Client: The target is a GNAT family N-acetyltransferase from Actinomycetes: MEPVEINAGTWYLRALRADDRVDDRPALADLGEHRADYVSALAAQWDSDALYSWAVCEPTTGELLAEVTLDPATRTVTTRARPGHEQAGQTGADAVQRFAAAMLG

The starting nanobody, numbered sequentially along its chain, is: QVQLVESGGGSVQAGGSLRLSCAASGNISRISTLGWFRQAPGKEREGVAALNKVDGKTYYADSVKGRFTVSLDNAKNTVYLQMNSLKPEDTALYYCAASRFYGFGFPDKPDDYNYWGQGTQVTVSA

A model of the two together, with the target as the first chain:
Amino acid sequence: MEPVEINAGTWYLRALRADDRVDDRPALADLGEHRADYVSALAAQWDSDALYSWAVCEPTTGELLAEVTLDPATRTVTTRARPGHEQAGQTGADAVQRFAAAMLG
Amino acid sequence: QVQLVESGGGSVQAGGSLRLSCAASGNISRISTLGWFRQAPGKEREGVAALNKVDGKTYYADSVKGRFTVSLDNAKNTVYLQMNSLKPEDTALYYCAASRFYGFGFPDKPDDYNYWGQGTQVTVSA
């Protein structure tokens, strides 16, 4: 499916990006994620409905503070937060759980 | 990159009905929420109704519940506002709005929306 952006109040959720305007790879490195094709693989998984993924973003900078994923088959929600951003990660995970309940029934 | 064009406004007597249409075009695949707002002279723009495209939930301002119905034709990318039992206080410029964001609850604030139409006038005479 097309990625769904989520308003999580203090933070917003968007698909991960690695393009000329937004590049999440430096923030992903803080999460221990260094694969060069990681963001493009996530985009392909959105398209195939295999896995949904979001950057939990700081609204003034647009910076990725945490990553949240949803497996639509199992409804499993997983989060990884950069150091000091555990609340952003948890808020993002809670929003994704509510979205999964609404969309996946 | 999203264009919204309202139509269906006009003049009607109290107790009458109108159906507003809002045709959406451009990069609409990522629009998650569609809403209707209205602005009467000397008043702030207020949320009237909203529809969430992702889960199909609809929301209404208390002043229009039971009289107005929001709906979506996905094939035509057109959102409708069916307005029944119209009252003089429903007189306003009506706006269609769209948001990229999926949200929880009624998105009734103008700041919840990224794109706006030009408006269509509804006038209800006593």

Consultant: All structures and binding outcomes here are computed, not measured.

Client: What happens with Ser29 to Asn, Arg30 to Lys, Val54 to Ile and Asp55 to Val in the nanobody?

Consultant: Ser29 grazes target Glu2, while Arg30 salt-bridges it and touches Pro3. Val54 meets target Val4, Phe99 and Met103, and Asp55 meets Ala102. Predicted binding is essentially unchanged, so the starting design remains the current lead. Lys30 keeps the bridge but loses Pro3, and the Met103 contact passes from position 54 to Val55, suggesting an even trade.

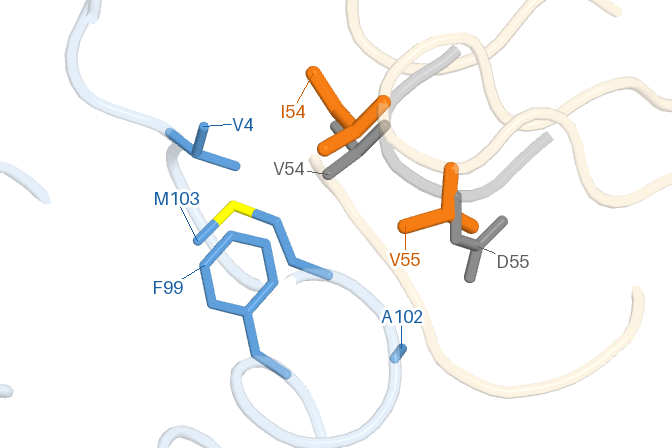
Val54 to Ile and Asp55 to Val, old side chains gray and new orange, beside target Val4, Phe99, Ala102 and Met103 in blue. Throughout, dashed lines are the polar contacts of just the one model drawn; the text counts only contacts that most of the models share.

Client: And Leu34 to Met, Asp55 to Ile and Lys109 to Tyr?

Consultant: Only Asp55 steadily touches the target, at Ala102. The variant is predicted to bind far worse, with no reliable pose. The contacts don't explain why.

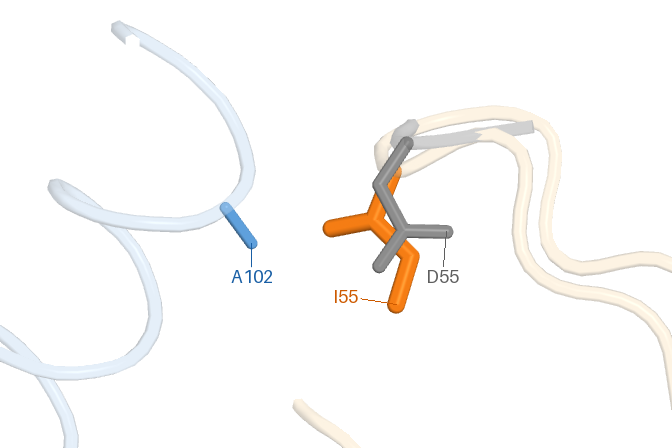
Asp55 to Ile, overlaid on the lead's pose near target Ala102.

Client: What about Arg100 to Tyr, Tyr102 to Gln and Phe104 to Gln, in CDR3?

Consultant: Arg100 salt-bridges target Glu5. Tyr102 rests against target Val4, Ile6 and Phe99, with backbone hydrogen bonds to Glu5 and Asn7. Phe104 meets target Ile6, Ala95 and Arg98. These changes are expected to hurt badly, and no convincing complex emerges. Losing a charge pair and putting polar amides against a greasy patch could both contribute.

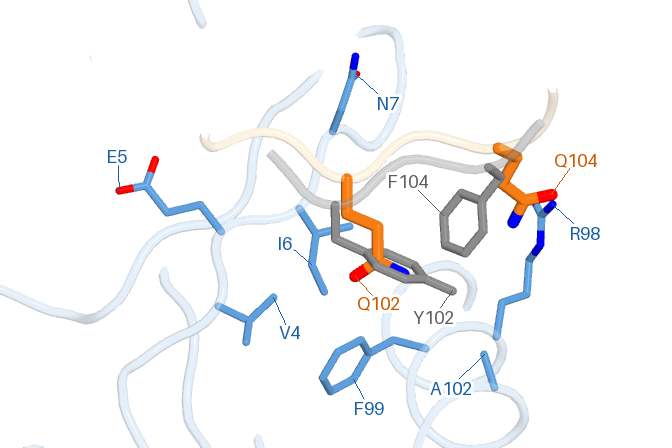
Tyr102 to Gln and Phe104 to Gln, overlaid near target Val4, Ile6 and Phe99.

Client: Arg30 to Lys, Phe101 to Leu and Tyr102 to Asp?

Consultant: Arg30 pairs with target Glu2, Phe101 lies against target Glu5, Asn7 and Tyr12, and Tyr102 covers the hydrophobic patch. Predicted binding is sharply reduced, leaving the pose uncertain. Lys30 was tolerated earlier, so I suspect CDR3, especially the cost of burying aspartate's charge.

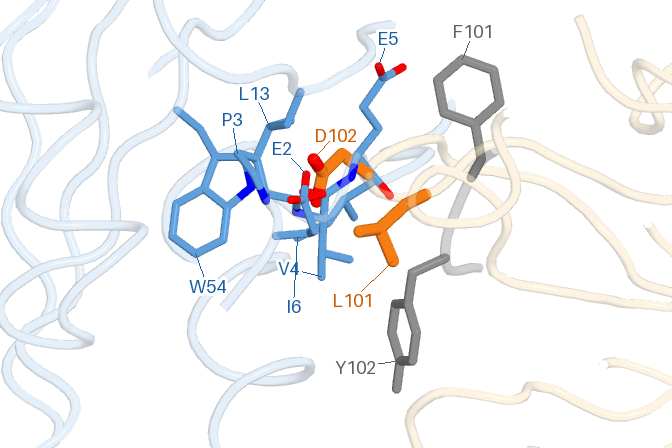
Tyr102 to Asp and Phe101 to Leu, overlaid near target Val4, Glu5 and Ile6.

Client: How about Ser29 to Val, Phe101 to Leu, Tyr102 to Asn and Phe104 to Tyr?

Consultant: Ser29 only brushes target Glu2, while the three rings cover the target's Val4 to Asn7 stretch and neighboring helix. This variant is predicted to bind much worse and finds no dependable placement. Small, polar Asn102 plausibly leaves hydrophobic surface uncovered.

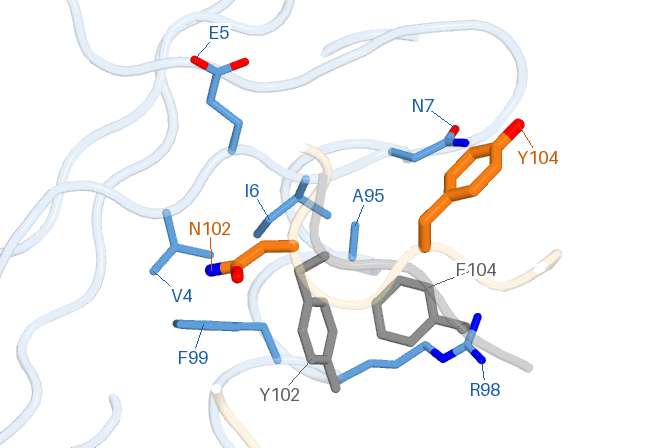
Tyr102 to Asn and Phe104 to Tyr, overlaid near target Ile6, Ala95 and Phe99.

Client: Take Ser29 to Leu, Arg30 to Met, Phe101 to Asp and Tyr102 to Ile.

Consultant: The first pair sits by target Glu2, the second along Val4 to Asn7. Predicted binding drops steeply, without a trustworthy pose. Met30 cannot form a salt bridge, Asp101 may repel target Glu5, and isoleucine may substitute poorly for a flat ring.

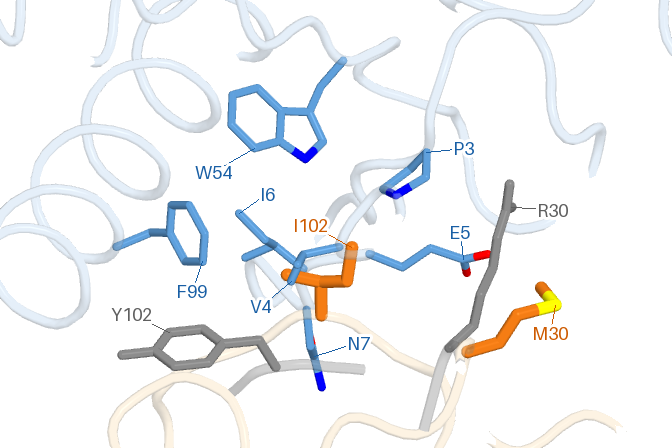
Tyr102 to Ile and Arg30 to Met, overlaid near target Pro3, Val4 and Phe99.

Client: What of Ser29 to Asn, Ser32 to Gly, Val54 to Leu and Arg100 to Leu?

Consultant: Ser29 skims target Glu2, and Ser32 skims Val4 and Glu5. Val54 sits against target Val4, Phe99 and Met103, and Arg100 pairs with Glu5. The combination is expected to hurt greatly, and its placement is unresolved. Removing Arg100's charge is one plausible cause, though Gly32 or Leu54 could also matter.

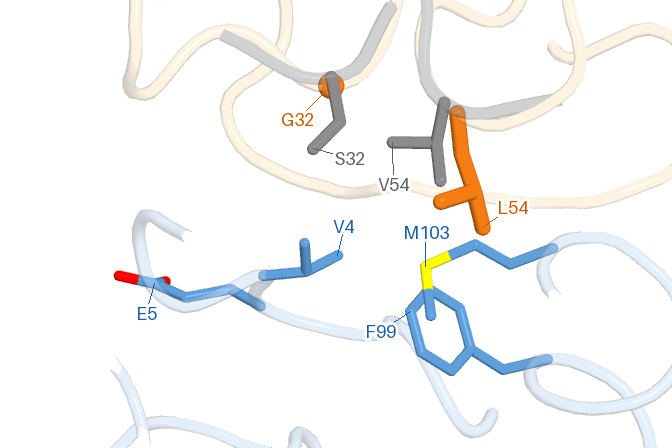
Val54 to Leu and Ser32 to Gly, overlaid near target Val4, Glu5 and Met103.

Client: And Leu34 to Met, Asp55 to Ile, Tyr102 to Phe and Gly103 to Leu?

Consultant: Leu34 and Gly103 have no steady contacts. Asp55 touches target Ala102, and Tyr102 lies on Val4, Ile6 and Phe99. Predicted binding is improved, making this the current lead.

Phe102 preserves the packing and backbone bonds, so the hydroxyl seems dispensable. Ile55 adds target Met103, and Leu103 reaches target Asn7. Binder Asp112 now hydrogen-bonds to Asn7, and Phe104 gains target Phe99 as Val54 loses it. Extra nonpolar packing probably helps. Met34 and Ile55 also appeared with Lys109 to Tyr, casting suspicion on that earlier change.

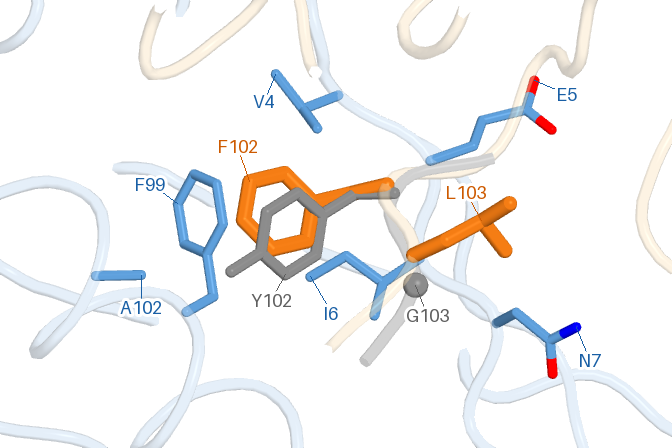
Tyr102 to Phe and Gly103 to Leu beside target Val4, Ile6, Asn7 and Phe99.

Client: From there, Arg30 to Val, Val54 to Leu, Arg100 to His and Phe102 to Leu?

Consultant: Both arginines now salt-bridge target Glu5. Val54 touches target Val4 and Met103, and Phe102 covers Val4, Ile6 and Phe99. The variant is predicted to bind far worse, with no credible pose. Histidine is mostly neutral, so both charge pairs probably vanish along with the ring.

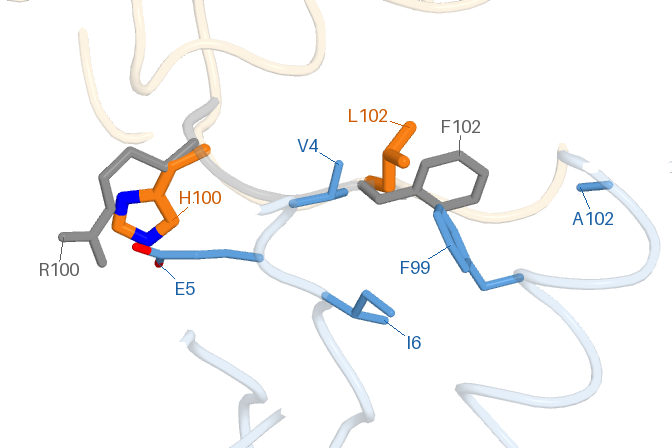
Phe102 to Leu and Arg100 to His, overlaid near target Glu5, Ile6 and Phe99.

Client: Arg30 to Ser, Ile55 to Asn and Phe104 to Tyr?

Consultant: Arg30 pairs with target Glu5, Ile55 meets Ala102 and Met103, and Phe104 contacts Ile6, Ala95, Arg98 and Phe99. Predicted binding is greatly reduced. Ser30 loses contact and Asn55 barely reaches the helix. Tyr104 hydrogen-bonds to the backbone of target Ala95 and Phe99, but binder Phe102 loses Ile6 and its Asn7 bond, and Leu103 leaves Asn7. The new bonds apparently cannot offset those losses.

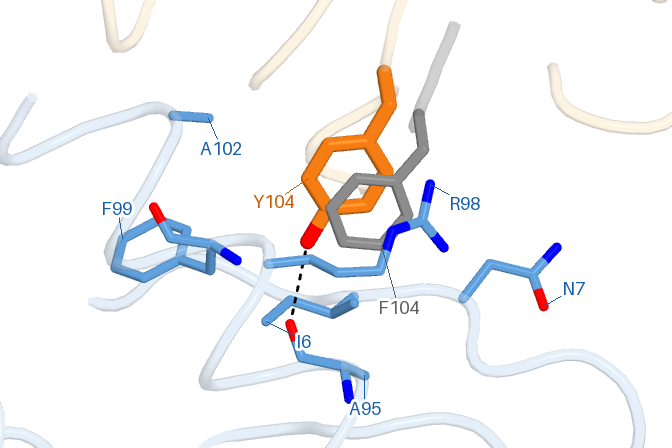
Phe104 to Tyr beside target Ile6, Ala95, Arg98 and Phe99.

Client: How do Phe101 to Ile, Phe106 to Gly and Pro107 to Gly fare?

Consultant: Phe101 contacts target Glu5, Ile6, Asn7 and Tyr12; the others make no lasting contact. Together they are expected to help, and this becomes the current lead. Ile101 keeps the same partners, so a ring seems unnecessary there. Val54 regains target Phe99, while Ile55 loses Ala102. Phe102 gains target Ala102 but loses Ile6 and the Asn7 bond. The glycines might let the loop settle, but contacts alone don't explain the gain.

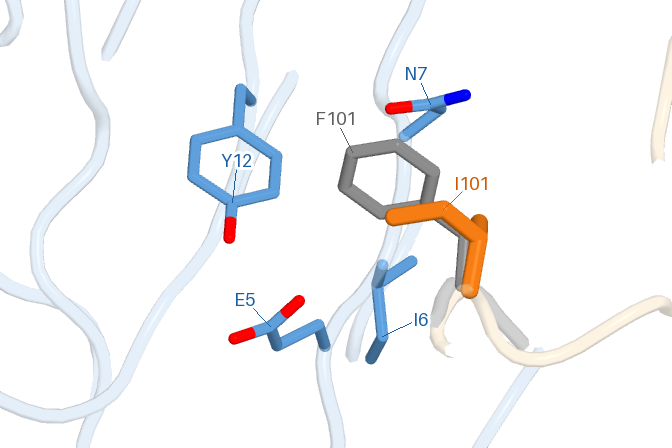
Phe101 to Ile beside target Glu5, Ile6, Asn7 and Tyr12.

Client: What about Arg30 to Ser, Ile55 to Asn, Ile101 to Phe and Gly106 to Phe?

Consultant: Here Arg30 touches target Pro3, Ile55 touches Met103, and Ile101 spans Glu5 to Asn7 plus Tyr12. Gly106 has no partner. Predicted binding falls a long way. Phe101 retains those contacts, but Ser30 disengages, Asn55 only grazes the helix, and Val54 loses target Phe99. Ser30 and Asn55 now share two poor results, suggesting that this pair weakens the interface's edges.

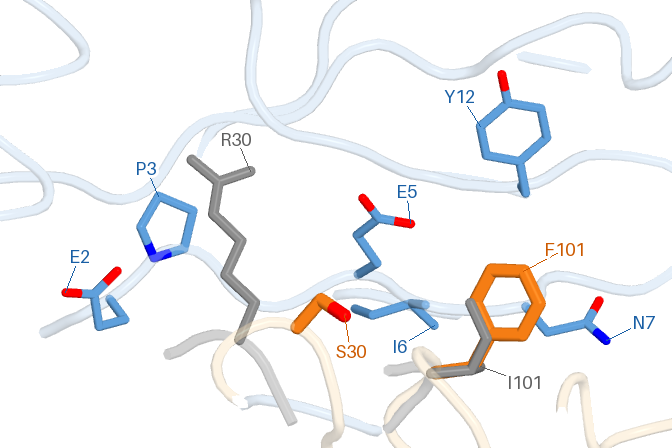
Ile101 to Phe and Arg30 to Ser beside target Pro3, Glu5 and Tyr12.

Client: Then Ser29 to Ala, Arg100 to Ser, Ile101 to Ser and Phe104 to Leu?

Consultant: Ser29 touches target Glu2, Arg100 bridges to Glu5, Ile101 lies along Glu5 to Asn7, and Phe104 meets Ile6, Arg98 and Phe99. This is expected to hurt severely, and the pose is unreliable. Every side chain shrinks, probably sacrificing both charge pairing and packing.

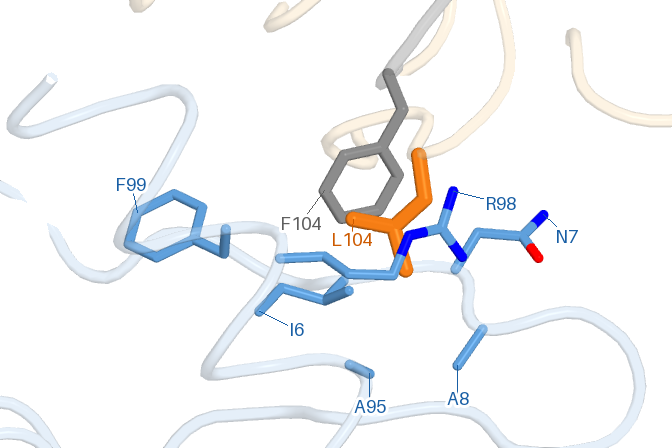
Phe104 to Leu beside target Ile6, Arg98 and Phe99.

Client: Ser29 to Arg, Arg30 to Lys and Phe102 to Met?

Consultant: Ser29 and Arg30 touch target Glu2 and Pro3 respectively. Phe102 contacts target Val4, Phe99 and Ala102, with a backbone bond to Glu5. The variant is predicted to bind much worse, with no settled placement. Flexible methionine may lack the ring's broad, rigid surface.

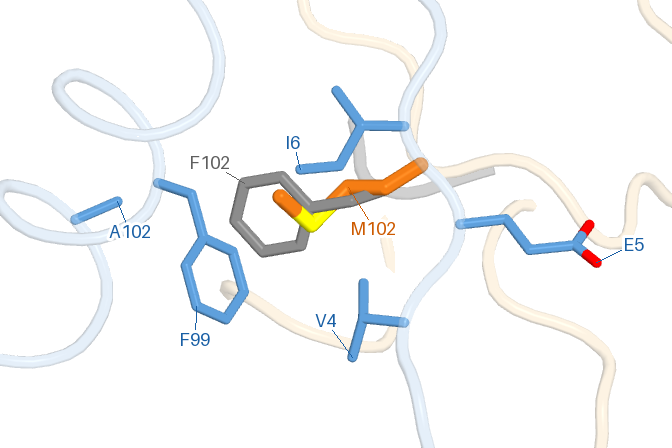
Phe102 to Met beside target Val4, Phe99 and Ala102.

Client: And Arg30 to Ser, Met34 to Leu and Phe102 to Leu?

Consultant: Arg30 rests on target Pro3, Met34 has no steady partner, and Phe102 lies between target Val4 and the helix. Predicted binding is heavily reduced, and no firm pose appears. Leu34 restores the original residue, so the other changes are likelier causes. Hydrophobicity alone may not suffice at 102.

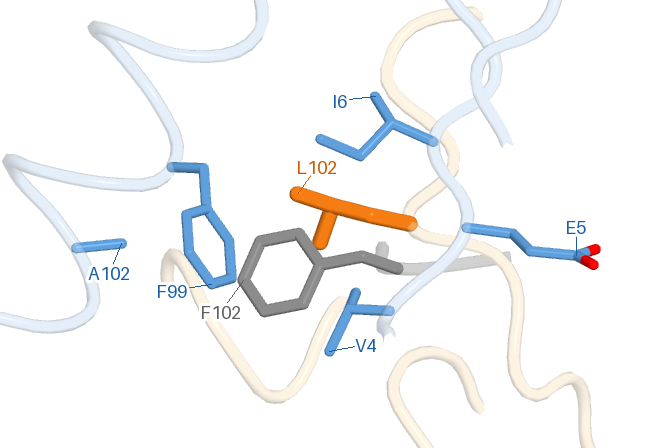
Phe102 to Leu beside target Val4, Phe99 and Ala102.

Client: What about Ser29 to Arg, Ser99 to Thr and Asp112 to Glu?

Consultant: Ser29 touches target Glu2, while binder Ser99 and Asp112 lack steady contacts in this lead. The variant is predicted to bind better and becomes the current lead. Arg29 adds a salt bridge to Glu2, the likeliest explanation, although Thr99 and Glu112 could act indirectly. That also points away from Arg29 as the trouble in the Met102 variant.

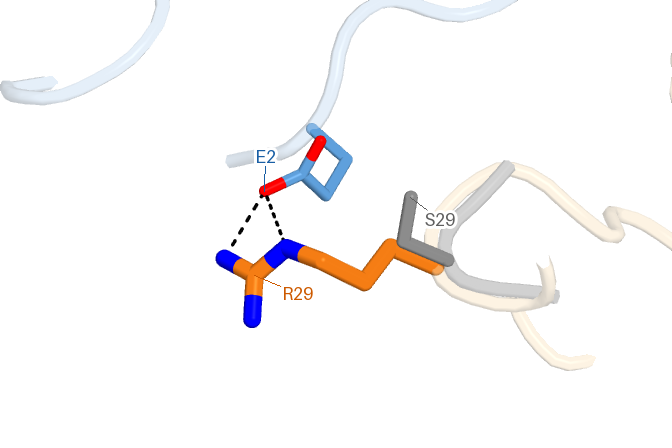
Ser29 to Arg beside target Glu2.

Client: Which design is best overall?

Consultant: That one, which is predicted to bind far better than the start, with a confidently modelled interface. It carries Arg29, Met34, Ile55, Thr99, Ile101, Phe102, Leu103, Gly106, Gly107 and Glu112: QVQLVESGGGSVQAGGSLRLSCAASGNIRRISTMGWFRQAPGKEREGVAALNKVIGKTYYADSVKGRFTVSLDNAKNTVYLQMNSLKPEDTALYYCAATRIFLFGGGDKPDEYNYWGQGTQVTVSA

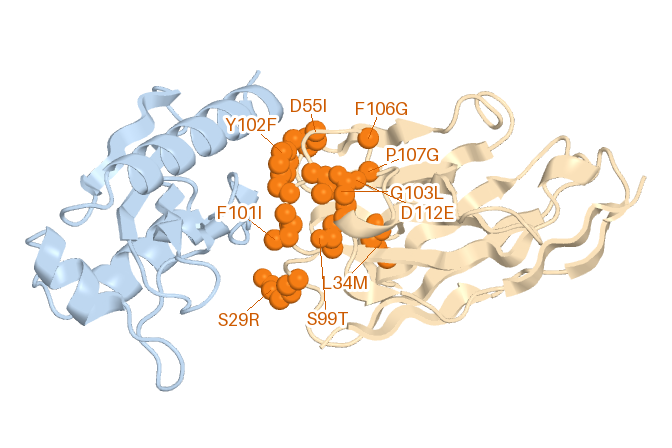
The final complex, with target pale blue, binder pale orange and side chains differing from the start as orange spheres.

Client: What does this target want from a binder?

Consultant: The predictions favor an aromatic ring at binder position 102, against target Val4 and Phe99, with its backbone bonded to Glu5. They also favor Phe104 over target Ile6, Arg98 and Phe99, and Ile or Phe at 101 beside Tyr12. Branched hydrophobic side chains at 54 and 55 cover target Val4, Phe99 and Met103. Positive charges at 29 and 30 complement target Glu2, as Arg100 does Glu5.

They disfavor losing the ring at 102, removing the charge at 30 or 100, replacing Phe104, and putting small polar residues at 101 or Asn at 55. Because the changes always came in groups, each individual preference remains an inference.